# Editing an antibody Fv against staphylococcal heme oxygenase 1

The target was heme oxygenase (staphylobilin-producing) 1, a heme-degrading enzyme of Staphylococcus aureus. The site spanned β-strands, neighboring helices and loops, mixing hydrophobic and polar side chains.

Target sequence: MKFMAENRLTLTKGTAKDIIERFYTRHGIETLEGFDGMFVTQTLEQEDFDEVKILTVWKSKQAFTDWLKSDVFKAAHKHVRSKNEDESSPIINNKVITYDIGYSYMK

Starting Fv: VH: EVQLVQSGAEVKKPGASVKVSCKASGYTFKKRQIHWVRQAPGQGLEWIGYIDPAFGVRTYRRKFQGRVTMTADTSTSTVYMELSSLRSEDTAVYYCARMSVSFFISIFAYWGQGTLVTVSS VL: DVQVTQSPSSLSASVGDRVTITCRSSQSLKNSSELTLNSWYLHKPGKAPQLLIYEFLFLRSGVPDRFSGSGSGTDFTLTISSLQPEDFATYYCQQYQDDIWTFGQGTKVEIK

Folding the sequences together gives this model.
């Protein structure tokens, strides 16, 4: 079953563009077997905060969990772990939601 | 440099209320949730709930709903947890903890020193 | 209500032993679309809990590499590859799902 993970970020108002730009470089996720693609979206018409959703598509749930265990994932998150960066981060909150993909089509 | 400093130990009678403070420093106070966790003697850690100072949002574990109130004072960077209708089983060390956030984080990296609340008749 | 169960509840071990602690959530977490995240804490009497592992496998800065985490879904494991004298403590897993944080009941690791 194809699988999607959504990392839903609540951000300080006006900071969504900066967060989205981090994903212009995919940080090695594109090299992983079982990774099928991603979308990084800003939710429209927010008033008090910005909302960004990082949506990743996988051949299976196992492929996603293998990514979480991978050196690729660790390397991409090393900066976050080695600094007290949440003090300067625009991220207020996050929620990770998972999906089985029942149908997909991309022209 | 994140620090959470809690108020001192309290002794209360059953039926009373207690209000524990947690003064935060070393970060932007409104940016992060403050959570409360307790440990009764001989027991494990028990999550009570949180307050989000930015949005005024409060969430409490169901067993504490109706007895706990969390408030924040942004002028002093202090969170308060008030527990009412105290019972002897509310005797515990109460900790405040700050949530740390990144991509997938839901962790308590910074803790207060703990506040012993004793409920005895 | 979510329940998180650790196994074992206590154990006795010698310095140098390999110790494994497991953490498993109740069935109600399996009905959520949210990813379950796991963290491990060390707790010694008179001290605040200390974060060891977050997001089920990342060591906090300064934590010795004899500690490791693994797992997926609702089942997680903490391993201490070679127990040291300072490792005698109570270990808690903590799972996050659906805006609720739940601690396991704890595993007390005692010197044999």
């Amino acid at each position: 079953m194809k699988f999607m993970a959504e990392n839903r970020l609540t951000l300080t108002k006006g900071t969504a563009k900066d967060i989205i730009e981090r994903f212009y470089t995919r940080h090695g996720i594109e090299t992983l077997e079982g990774f099928d693609g991603m979308f990084v979206t800003q939710t429209l018409e927010q008033e008090d905060f910005d909302e960004v959703k990082i949506l990743t598509v996988w051949k299976s749930k196992q492929a996603f969990t293998d990514w979480l265990k991978s050196d690729v994932f660790k390397a991409a998150h090393k900066h976050v772990r080695s600094k007290n960066e949440d003090e300067s981060s625009p991220i207020i909150n996050n929620k990770v939601i998972t999906y089985d993909i029942g149908y997909s089509y991309m022209k | 440099e994140v620090q959470l400093v809690q108020s001192g130990a309290e002794v209360k009678k059953p039926g009373a209320s207690v209000k524990v403070s947690c003064k935060a420093s070393g970060y932007t106070f409104k940016k992060r949730q403050i959570h409360w966790v307790r440990q009764a003697p001989g027991q494990g850690l028990e999550w009570i709930g949180y307050i989000d100072p930015a949005f005024g949002v409060r969430t409490y574990r169901r067993k504490f709903q109706g007895r706990v109130t969390m408030t924040a004072d942004t002028s002093t960077s202090t969170v308060y947890m008030e527990l009412s209708s105290l019972r002897s089983e509310d005797t515990a060390v109460y900790y405040c903890a700050r949530m740390s956030v990144s991509f997938f984080i839901s962790i308590f990296a910074y803790w207060g020193q703990g506040t012993l609340v004793t409920v005895s008749s | 209500d979510v329940q998180v169960t650790q196994s074992p509840s206590s154990l006795s071990a010698s310095v140098g032993d390999r110790v494994t602690i497991t953490c498993r959530s109740s069935q109600s977490l399996k009905n959520s679309s949210e990813l379950t995240l796991n963290s491990w804490y060390l707790h010694k009497p008179g001290k605040a809990p200390q974060l060891l592992i977050y997001e089920f496998l990342f060591l906090r800065s300064g934590v010795p590499d004899r500690f490791s985490g693994s797992g997926s879904g609702t089942d997680f494991t903490l391993t201490i590859s070679s127990l040291q004298p300072e490792d005698f403590a109570t270990y808690y897993c903590q799972q996050y799902q659906d805006d609720i944080w739940t601690f396991g009941q704890g595993t007390k690791v005692e010197i044999k």

All structures and effects described here were computed predictions, assessed at the interface rather than measured. Numbering is sequential along each chain; H: and L: mark the binder's heavy and light chains, and unprefixed residues belong to the target. Each round edited the incumbent, the best design so far.

## Round 1: H:I105T, L:L29R

H:Ile105 grazed Asn94, and L:Leu29 had no stable contact. The predicted outcome was a slight gain of affinity, and both edits were kept. H:Thr105 still only grazed Asn94 and L:Arg29 engaged nothing, leaving the gain unexplained.

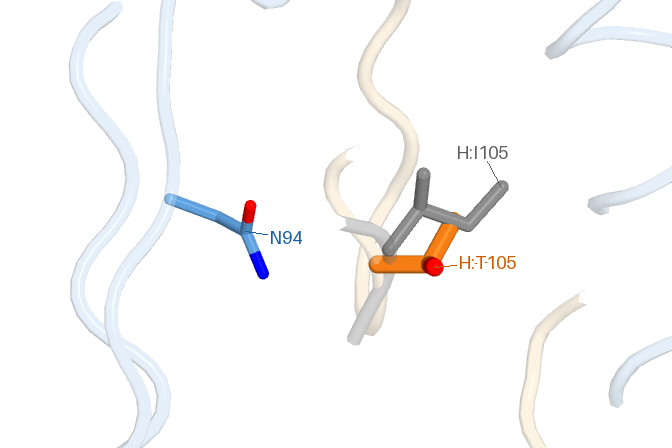
H:I105T beside Asn94, with the old side chain gray, the new one orange and the target blue. Here and below, any dashes link polar atoms that lie close in one sampled model; the text follows the consensus of the predictions, so the two can differ.

## Round 2: H:T28I, H:S106R

H:Thr28 had no partner, while H:Ser106 in CDR-H3 hydrogen-bonded to Asn94. The edits tightened the modelled grip and were carried forward. H:Arg106 lay against Asn94 and bonded to its side chain, its backbone and Asn93. Arginine's reach and hydrogen-bond donors probably helped, since H:Ile28 remained unengaged.

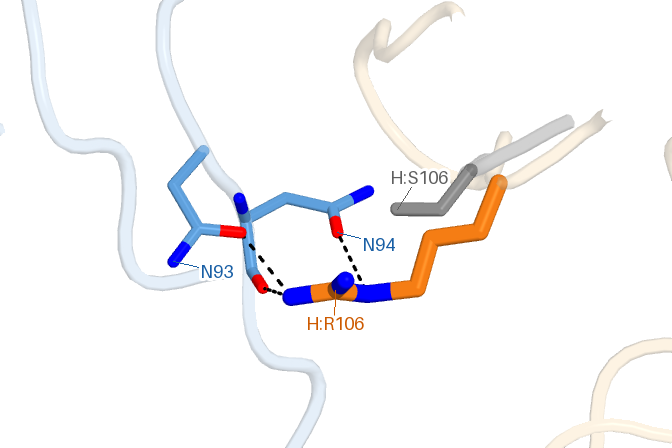
H:S106R with Asn93 and Asn94.

## Round 3: H:F104V, L:L57F

H:Phe104 in CDR-H3 nestled against Trp67, Phe73 and Val96; L:Leu57 in CDR-L2 met Lys74. The computed binding verdict was unfavorable, so the incumbent stayed. L:Phe57 added Lys69, but H:Val104 retained only Val96, probably underfilling the hydrophobic patch.

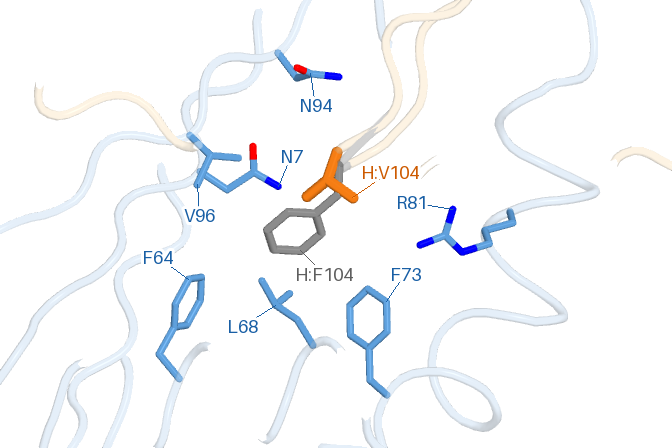
H:F104V near Phe73 and Val96.

## Round 4: H:M99S, H:S102G, H:F104T, L:L57F

H:Met99 lacked contacts, the H:Ser102 backbone bonded to Asn94, H:Phe104 occupied the hydrophobic patch, and L:Leu57 met Lys74. Predicted binding held about steady, and the incumbent remained. H:Thr104 rested on Asn94 and H:Gly102 brushed Val80. L:Phe57 spread across Leu68, Lys69 and Lys74, possibly offsetting lost packing.

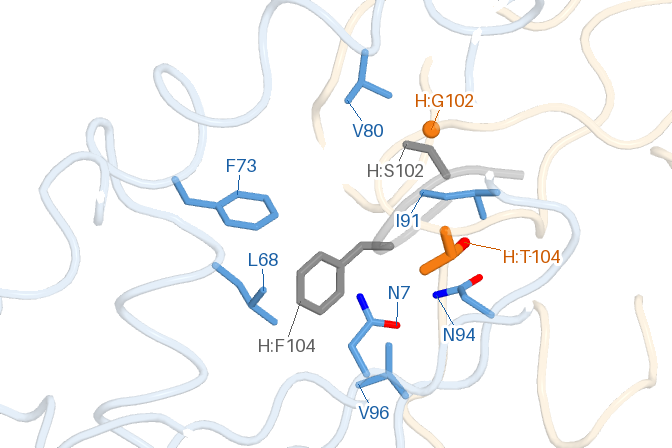
H:F104T and H:S102G near Val80, Asn94 and Val96.

## Round 5: H:F104T, L:F56A

H:Phe104 contacted Trp67, Phe73 and Val96, and L:Phe56 covered Leu68. The edits made for a worse predicted binder and were dropped. H:Thr104 only skimmed the surface and L:Ala56 lost Leu68, suggesting that too much nonpolar contact had gone.

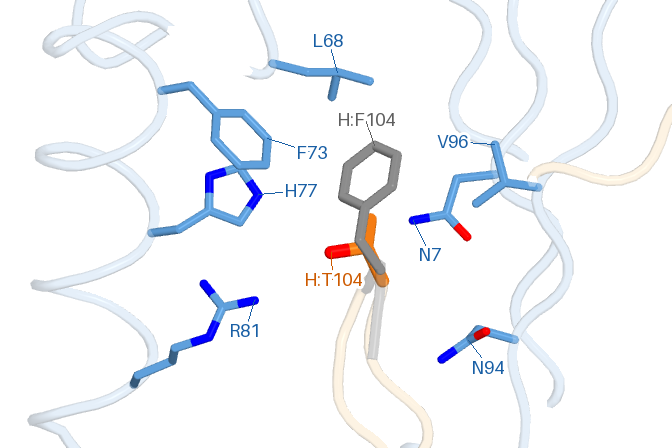
H:F104T near Leu68, Phe73 and Val96.

## Round 6: H:K31D, H:R32K, H:R106P, L:F58L

In CDR-H1, H:Lys31 bonded to the Glu87 and Ser89 backbones, and H:Arg32 to those of Asp86 and Ile91, also salt-bridging Asp86. H:Arg106 held Asn93 and Asn94; L:Phe58 met Phe73, Lys74 and His77.

The prediction was a loss of affinity, and nothing was kept. In a shifted pose, H:Asp31 bonded to Thr12, H:Lys32 bonded to the Ser89 backbone, and L:Leu58 lost Lys74. H:Pro106, unable to donate hydrogen bonds, merely grazed Asn94. Weakened polar anchoring was a plausible cause.

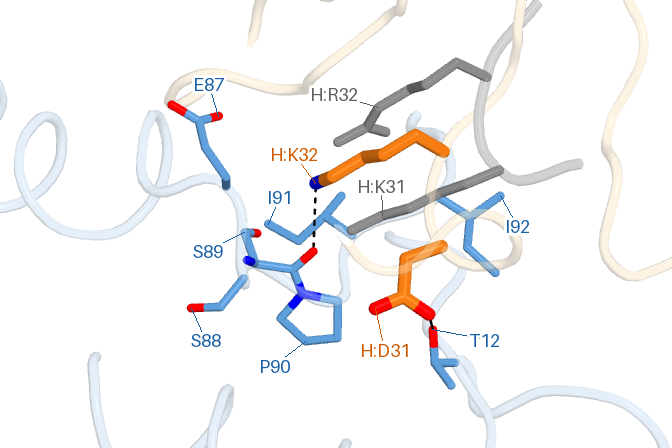
H:K31D and H:R32K near Thr12, Glu87 and Ser89.

## Round 7: H:R32K, H:F104T, H:R106S, L:L57V

H:Arg32 paired with Asp86, H:Phe104 filled the hydrophobic patch, H:Arg106 held both asparagines, and L:Leu57 met Lys74. The modelled grip loosened greatly, and the edits were discarded. The binder could not be placed reliably, perhaps because several anchors changed together.

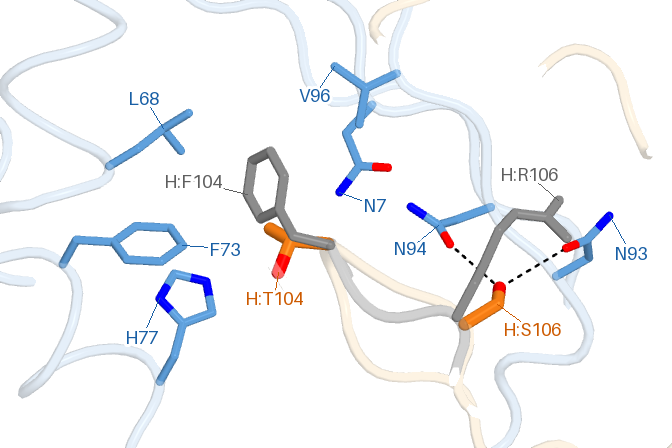
H:F104T and H:R106S with Phe73, Asn93 and Asn94.

## Round 8: H:V101S, L:F58I

H:Val101 in CDR-H3 lay along Ile91 through Asn94; L:Phe58 met Phe73, Lys74 and His77. The predicted binding verdict was neutral, leaving the incumbent in place. H:Ser101 touched Asn93 and hydrogen-bonded to Asn94, apparently trading packing for polar contact. L:Ile58 kept the ring's partners.

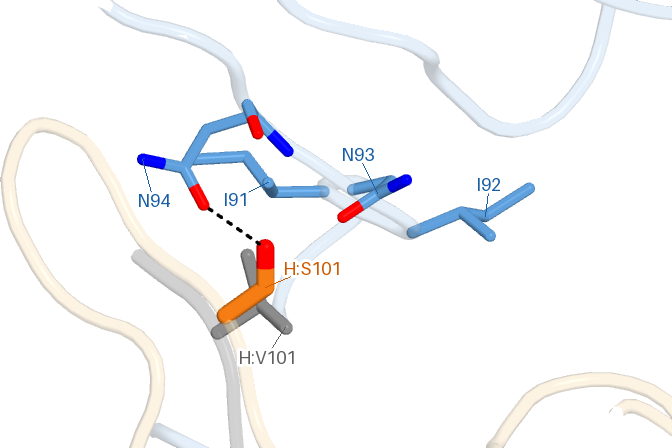
H:V101S beside Ile91 through Asn94.

## Round 9: H:I34A, H:F104V, L:L57Y, L:F58I

H:Ile34 lacked contacts, H:Phe104 occupied its patch, and L:Leu57 and L:Phe58 lay around Lys74. Computed binding stayed roughly level, and the incumbent stood. H:Val104 kept only Val96, L:Tyr57 met Lys69, and L:Ile58 met Arg81. New light-chain contacts, including L:Leu35 against Leu68, may have compensated.

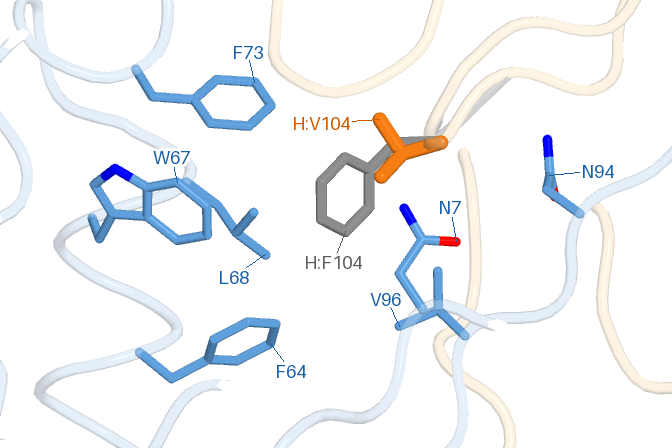
H:F104V near Trp67, Phe73 and Val96.

## Round 10: H:R32V, H:S102L, L:E55F, L:F58Y

H:Arg32 held Asp86 and Ile91, and H:Ser102 bonded to Asn94. L:Glu55 brushed Phe73 and His77, which L:Phe58 also contacted. The result was a poorer predicted binder, which was set aside. The pose moved: H:Leu102 met Arg81, Asn84 and Glu85, L:Phe55 met Leu68 and Phe73, and L:Tyr58 bonded to the Leu68 and Lys74 backbones. H:Val32 engaged nothing, and lost salt bridges, including H:Arg98 to Glu87, may have outweighed these additions.

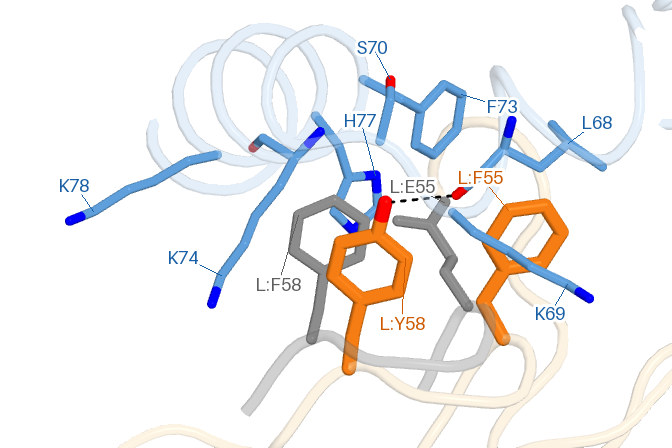
L:F58Y and L:E55F near Leu68, Phe73 and Lys74.

## Round 11: H:S102G, H:F104T

The H:Ser102 backbone bonded to Asn94, and H:Phe104 contacted Trp67, Phe73 and Val96. The predicted outcome was a probable loss of affinity, so neither edit advanced. H:Gly102 preserved the bond, whereas H:Thr104 retained only Val96, making the missing ring the likelier cause.

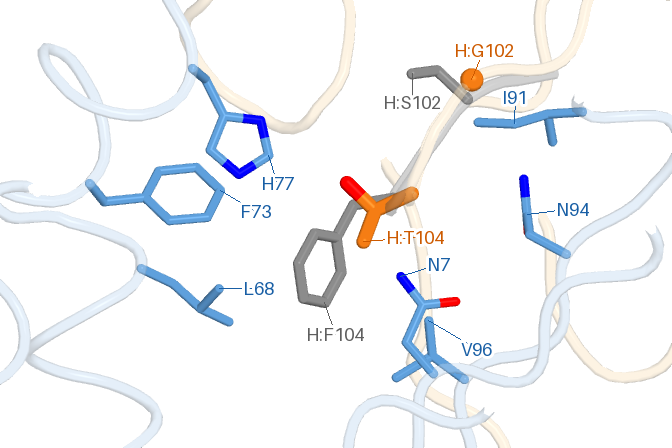
H:F104T and H:S102G near Phe73, Asn94 and Val96.

## Round 12: H:G26K, H:R106L, L:E34M, L:F58I

H:Gly26 grazed Glu87, H:Arg106 bonded to Asn93 and Asn94, L:Glu34 met Lys95, and L:Phe58 met Phe73, Lys74 and His77. The computed grip loosened, and the incumbent remained. H:Leu106 touched Asn94 without hydrogen bonds, the likely cost, since the other edited positions kept their partners.

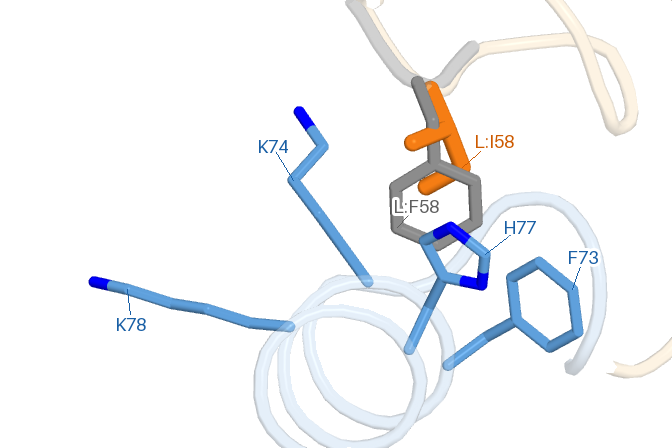
L:F58I with Phe73, Lys74 and His77.

## Round 13: H:V101S, H:S102G, L:L57F, L:W101Y

H:Val101 lay along Ile91 through Asn94, H:Ser102 bonded to Asn94, L:Leu57 met Lys74, and L:Trp101 lacked contacts. The predicted binding verdict was favorable, and this design became the incumbent. H:Ser101 and the H:Gly102 backbone bonded to Asn94, L:Phe57 added Phe73, and L:Tyr101 stayed unengaged. A polar, flexible loop and wider aromatic packing may have cooperated, though no edit was isolated.

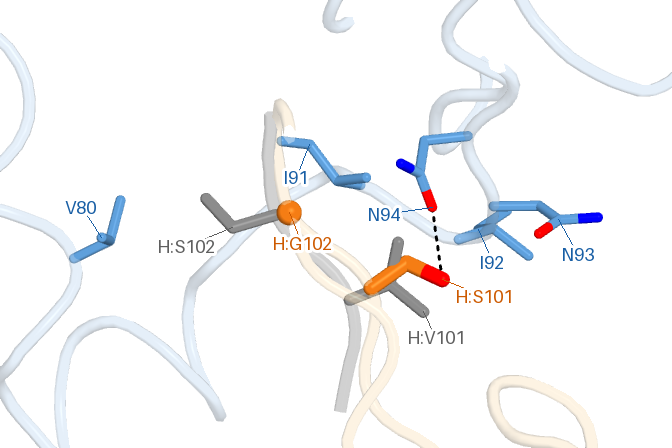
H:V101S and H:S102G near Asn93 and Asn94.

## Round 14: H:K31Y, L:R29H, L:F56E, L:L59R

H:Lys31 bonded to the Ser89 backbone and L:Leu59 brushed Arg81; L:Arg29 and L:Phe56 lacked stable contacts in this incumbent. Predicted binding deteriorated, and the edits were dropped. H:Tyr31 met Thr12 and Ile92, and the L:Arg59 backbone bonded to Arg81. The cost may have been indirect, as H:Ser101 lost its Asn94 bond and H:Phe104 lost Leu68.

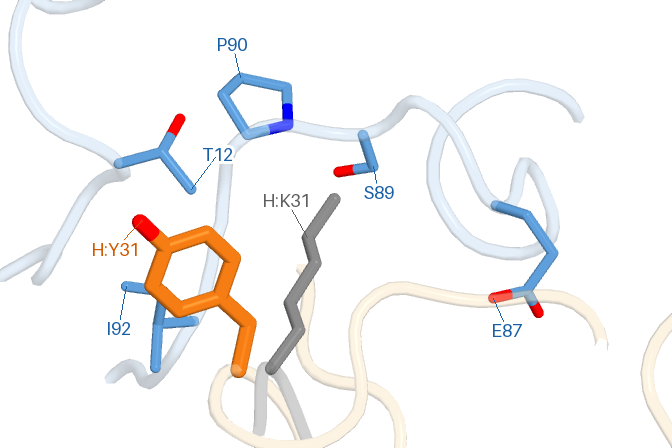
H:K31Y near Thr12, Ser89 and Ile92.

## Round 15: H:K31L, H:F104V

H:Lys31 bonded to Ser89, while H:Phe104 now contacted Trp67, Leu68, Phe73, His77 and Val96. The pair made for a worse modelled binder and was not kept. H:Leu31 rested on Ile92, but H:Val104 made only glancing contacts, probably being too short for the patch.

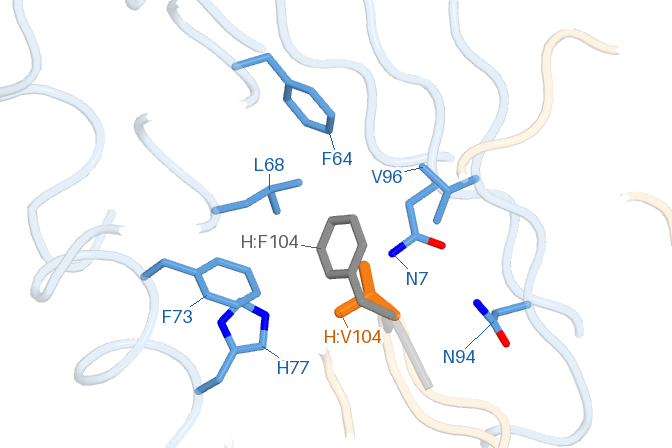
H:F104V near Leu68, Phe73, His77 and Val96.

## Round 16: H:K31L, H:F55L

H:Lys31 bonded to Ser89, and H:Phe55 in CDR-H2 had no stable partner. Predicted affinity was essentially unchanged, and the incumbent stayed. H:Leu31 again met Ile92, while H:Leu55 engaged nothing. This tolerance pointed to H:F104V as the liability in round 15.

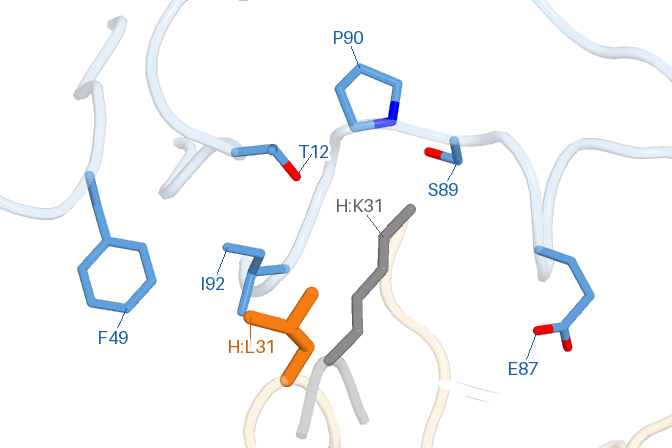
H:K31L near Ser89 and Ile92.

## Round 17: H:S100A, H:F104V

H:Ser100 lacked stable contacts, and H:Phe104 filled its patch. The edits greatly loosened the predicted grip and were discarded. The pose shifted, H:Val104 merely brushed His77 and Arg81, and H:Ser101 and H:Gly102 lost their Asn94 bonds. Although unengaged, H:Ala100 may have compounded the ring's loss by altering the loop.

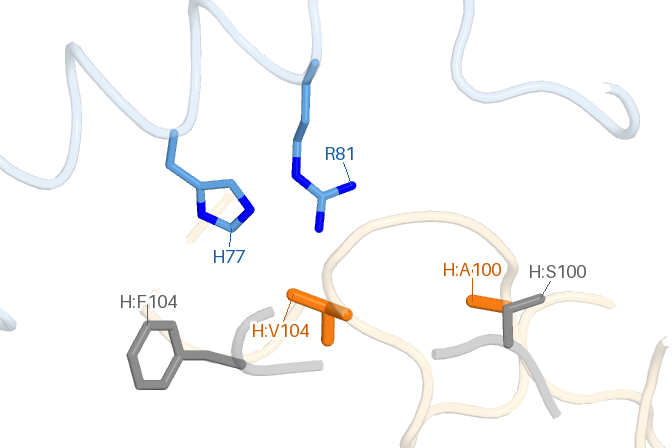
H:F104V and H:S100A near His77 and Arg81, with the old binder superimposed on the new pose.

## Round 18: H:F103H, H:F104L, H:R106I, L:Y54M

H:Phe103 sat against Leu9, Phe23, Ile54 and Ile91, H:Phe104 filled its patch, H:Arg106 held both asparagines, and framework L:Tyr54 engaged Arg81. The computed binding verdict was strongly unfavorable, and the incumbent stood. In an altered pose, H:His103 bonded to His77, H:Leu104 made only a backbone bond to Asn94, H:Ile106 disengaged, and L:Met54 touched Arg81 without bonding. Losing aromatic and polar anchors together probably explained the drop.

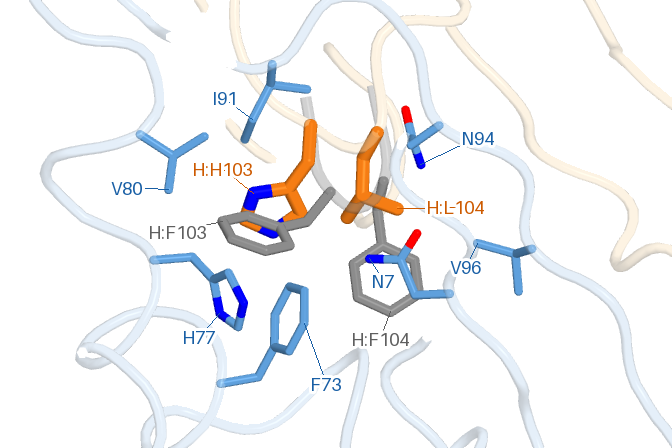
H:F103H and H:F104L near Phe73, His77 and Asn94.

## The resulting design

The round 13 design was best overall, carrying H:T28I, H:V101S, H:S102G, H:I105T, H:S106R, L:L29R, L:L57F and L:W101Y. Its predicted binding was far better than the starting design's, with moderate confidence in the interface.

Final Fv: VH: EVQLVQSGAEVKKPGASVKVSCKASGYIFKKRQIHWVRQAPGQGLEWIGYIDPAFGVRTYRRKFQGRVTMTADTSTSTVYMELSSLRSEDTAVYYCARMSSGFFTRIFAYWGQGTLVTVSS VL: DVQVTQSPSSLSASVGDRVTITCRSSQSRKNSSELTLNSWYLHKPGKAPQLLIYEFFFLRSGVPDRFSGSGSGTDFTLTISSLQPEDFATYYCQQYQDDIYTFGQGTKVEIK

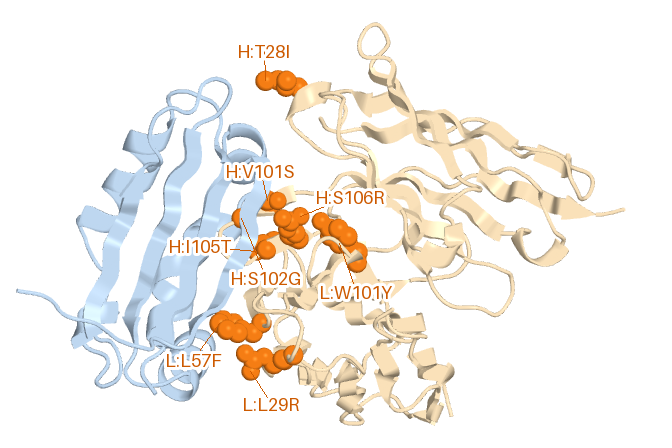
The final complex, with the target pale blue, the binder pale orange and side chains differing from the start as orange spheres.

## What the predictions favored

The predictions favored an aromatic CDR-H3 tip, with H:Phe103 against Leu9, Phe23, Ile54 and Ile91, and H:Phe104 against the patch around Phe73 and Val96. Beside it, they favored hydrogen-bonding side chains facing Asn93 and Asn94, notably H:Arg106 and, in combination with other edits, H:Ser101.

Around this core, H:Arg32 bonded to the Ile91 backbone, H:Arg98 paired with Glu87, and L:Ser33 and L:Leu35 made backbone bonds to Thr98 and Val96. Hydrophobic L:Phe57 and L:Phe58 covered Phe73 and Lys74, although isoleucine was tolerated at the latter position.

The predictions argued against replacing H:Arg32 or H:Arg106, which always accompanied a loss, and against shrinking H:Phe104, which at best broke even. Because edits always came in groups, these preferences remained inferences.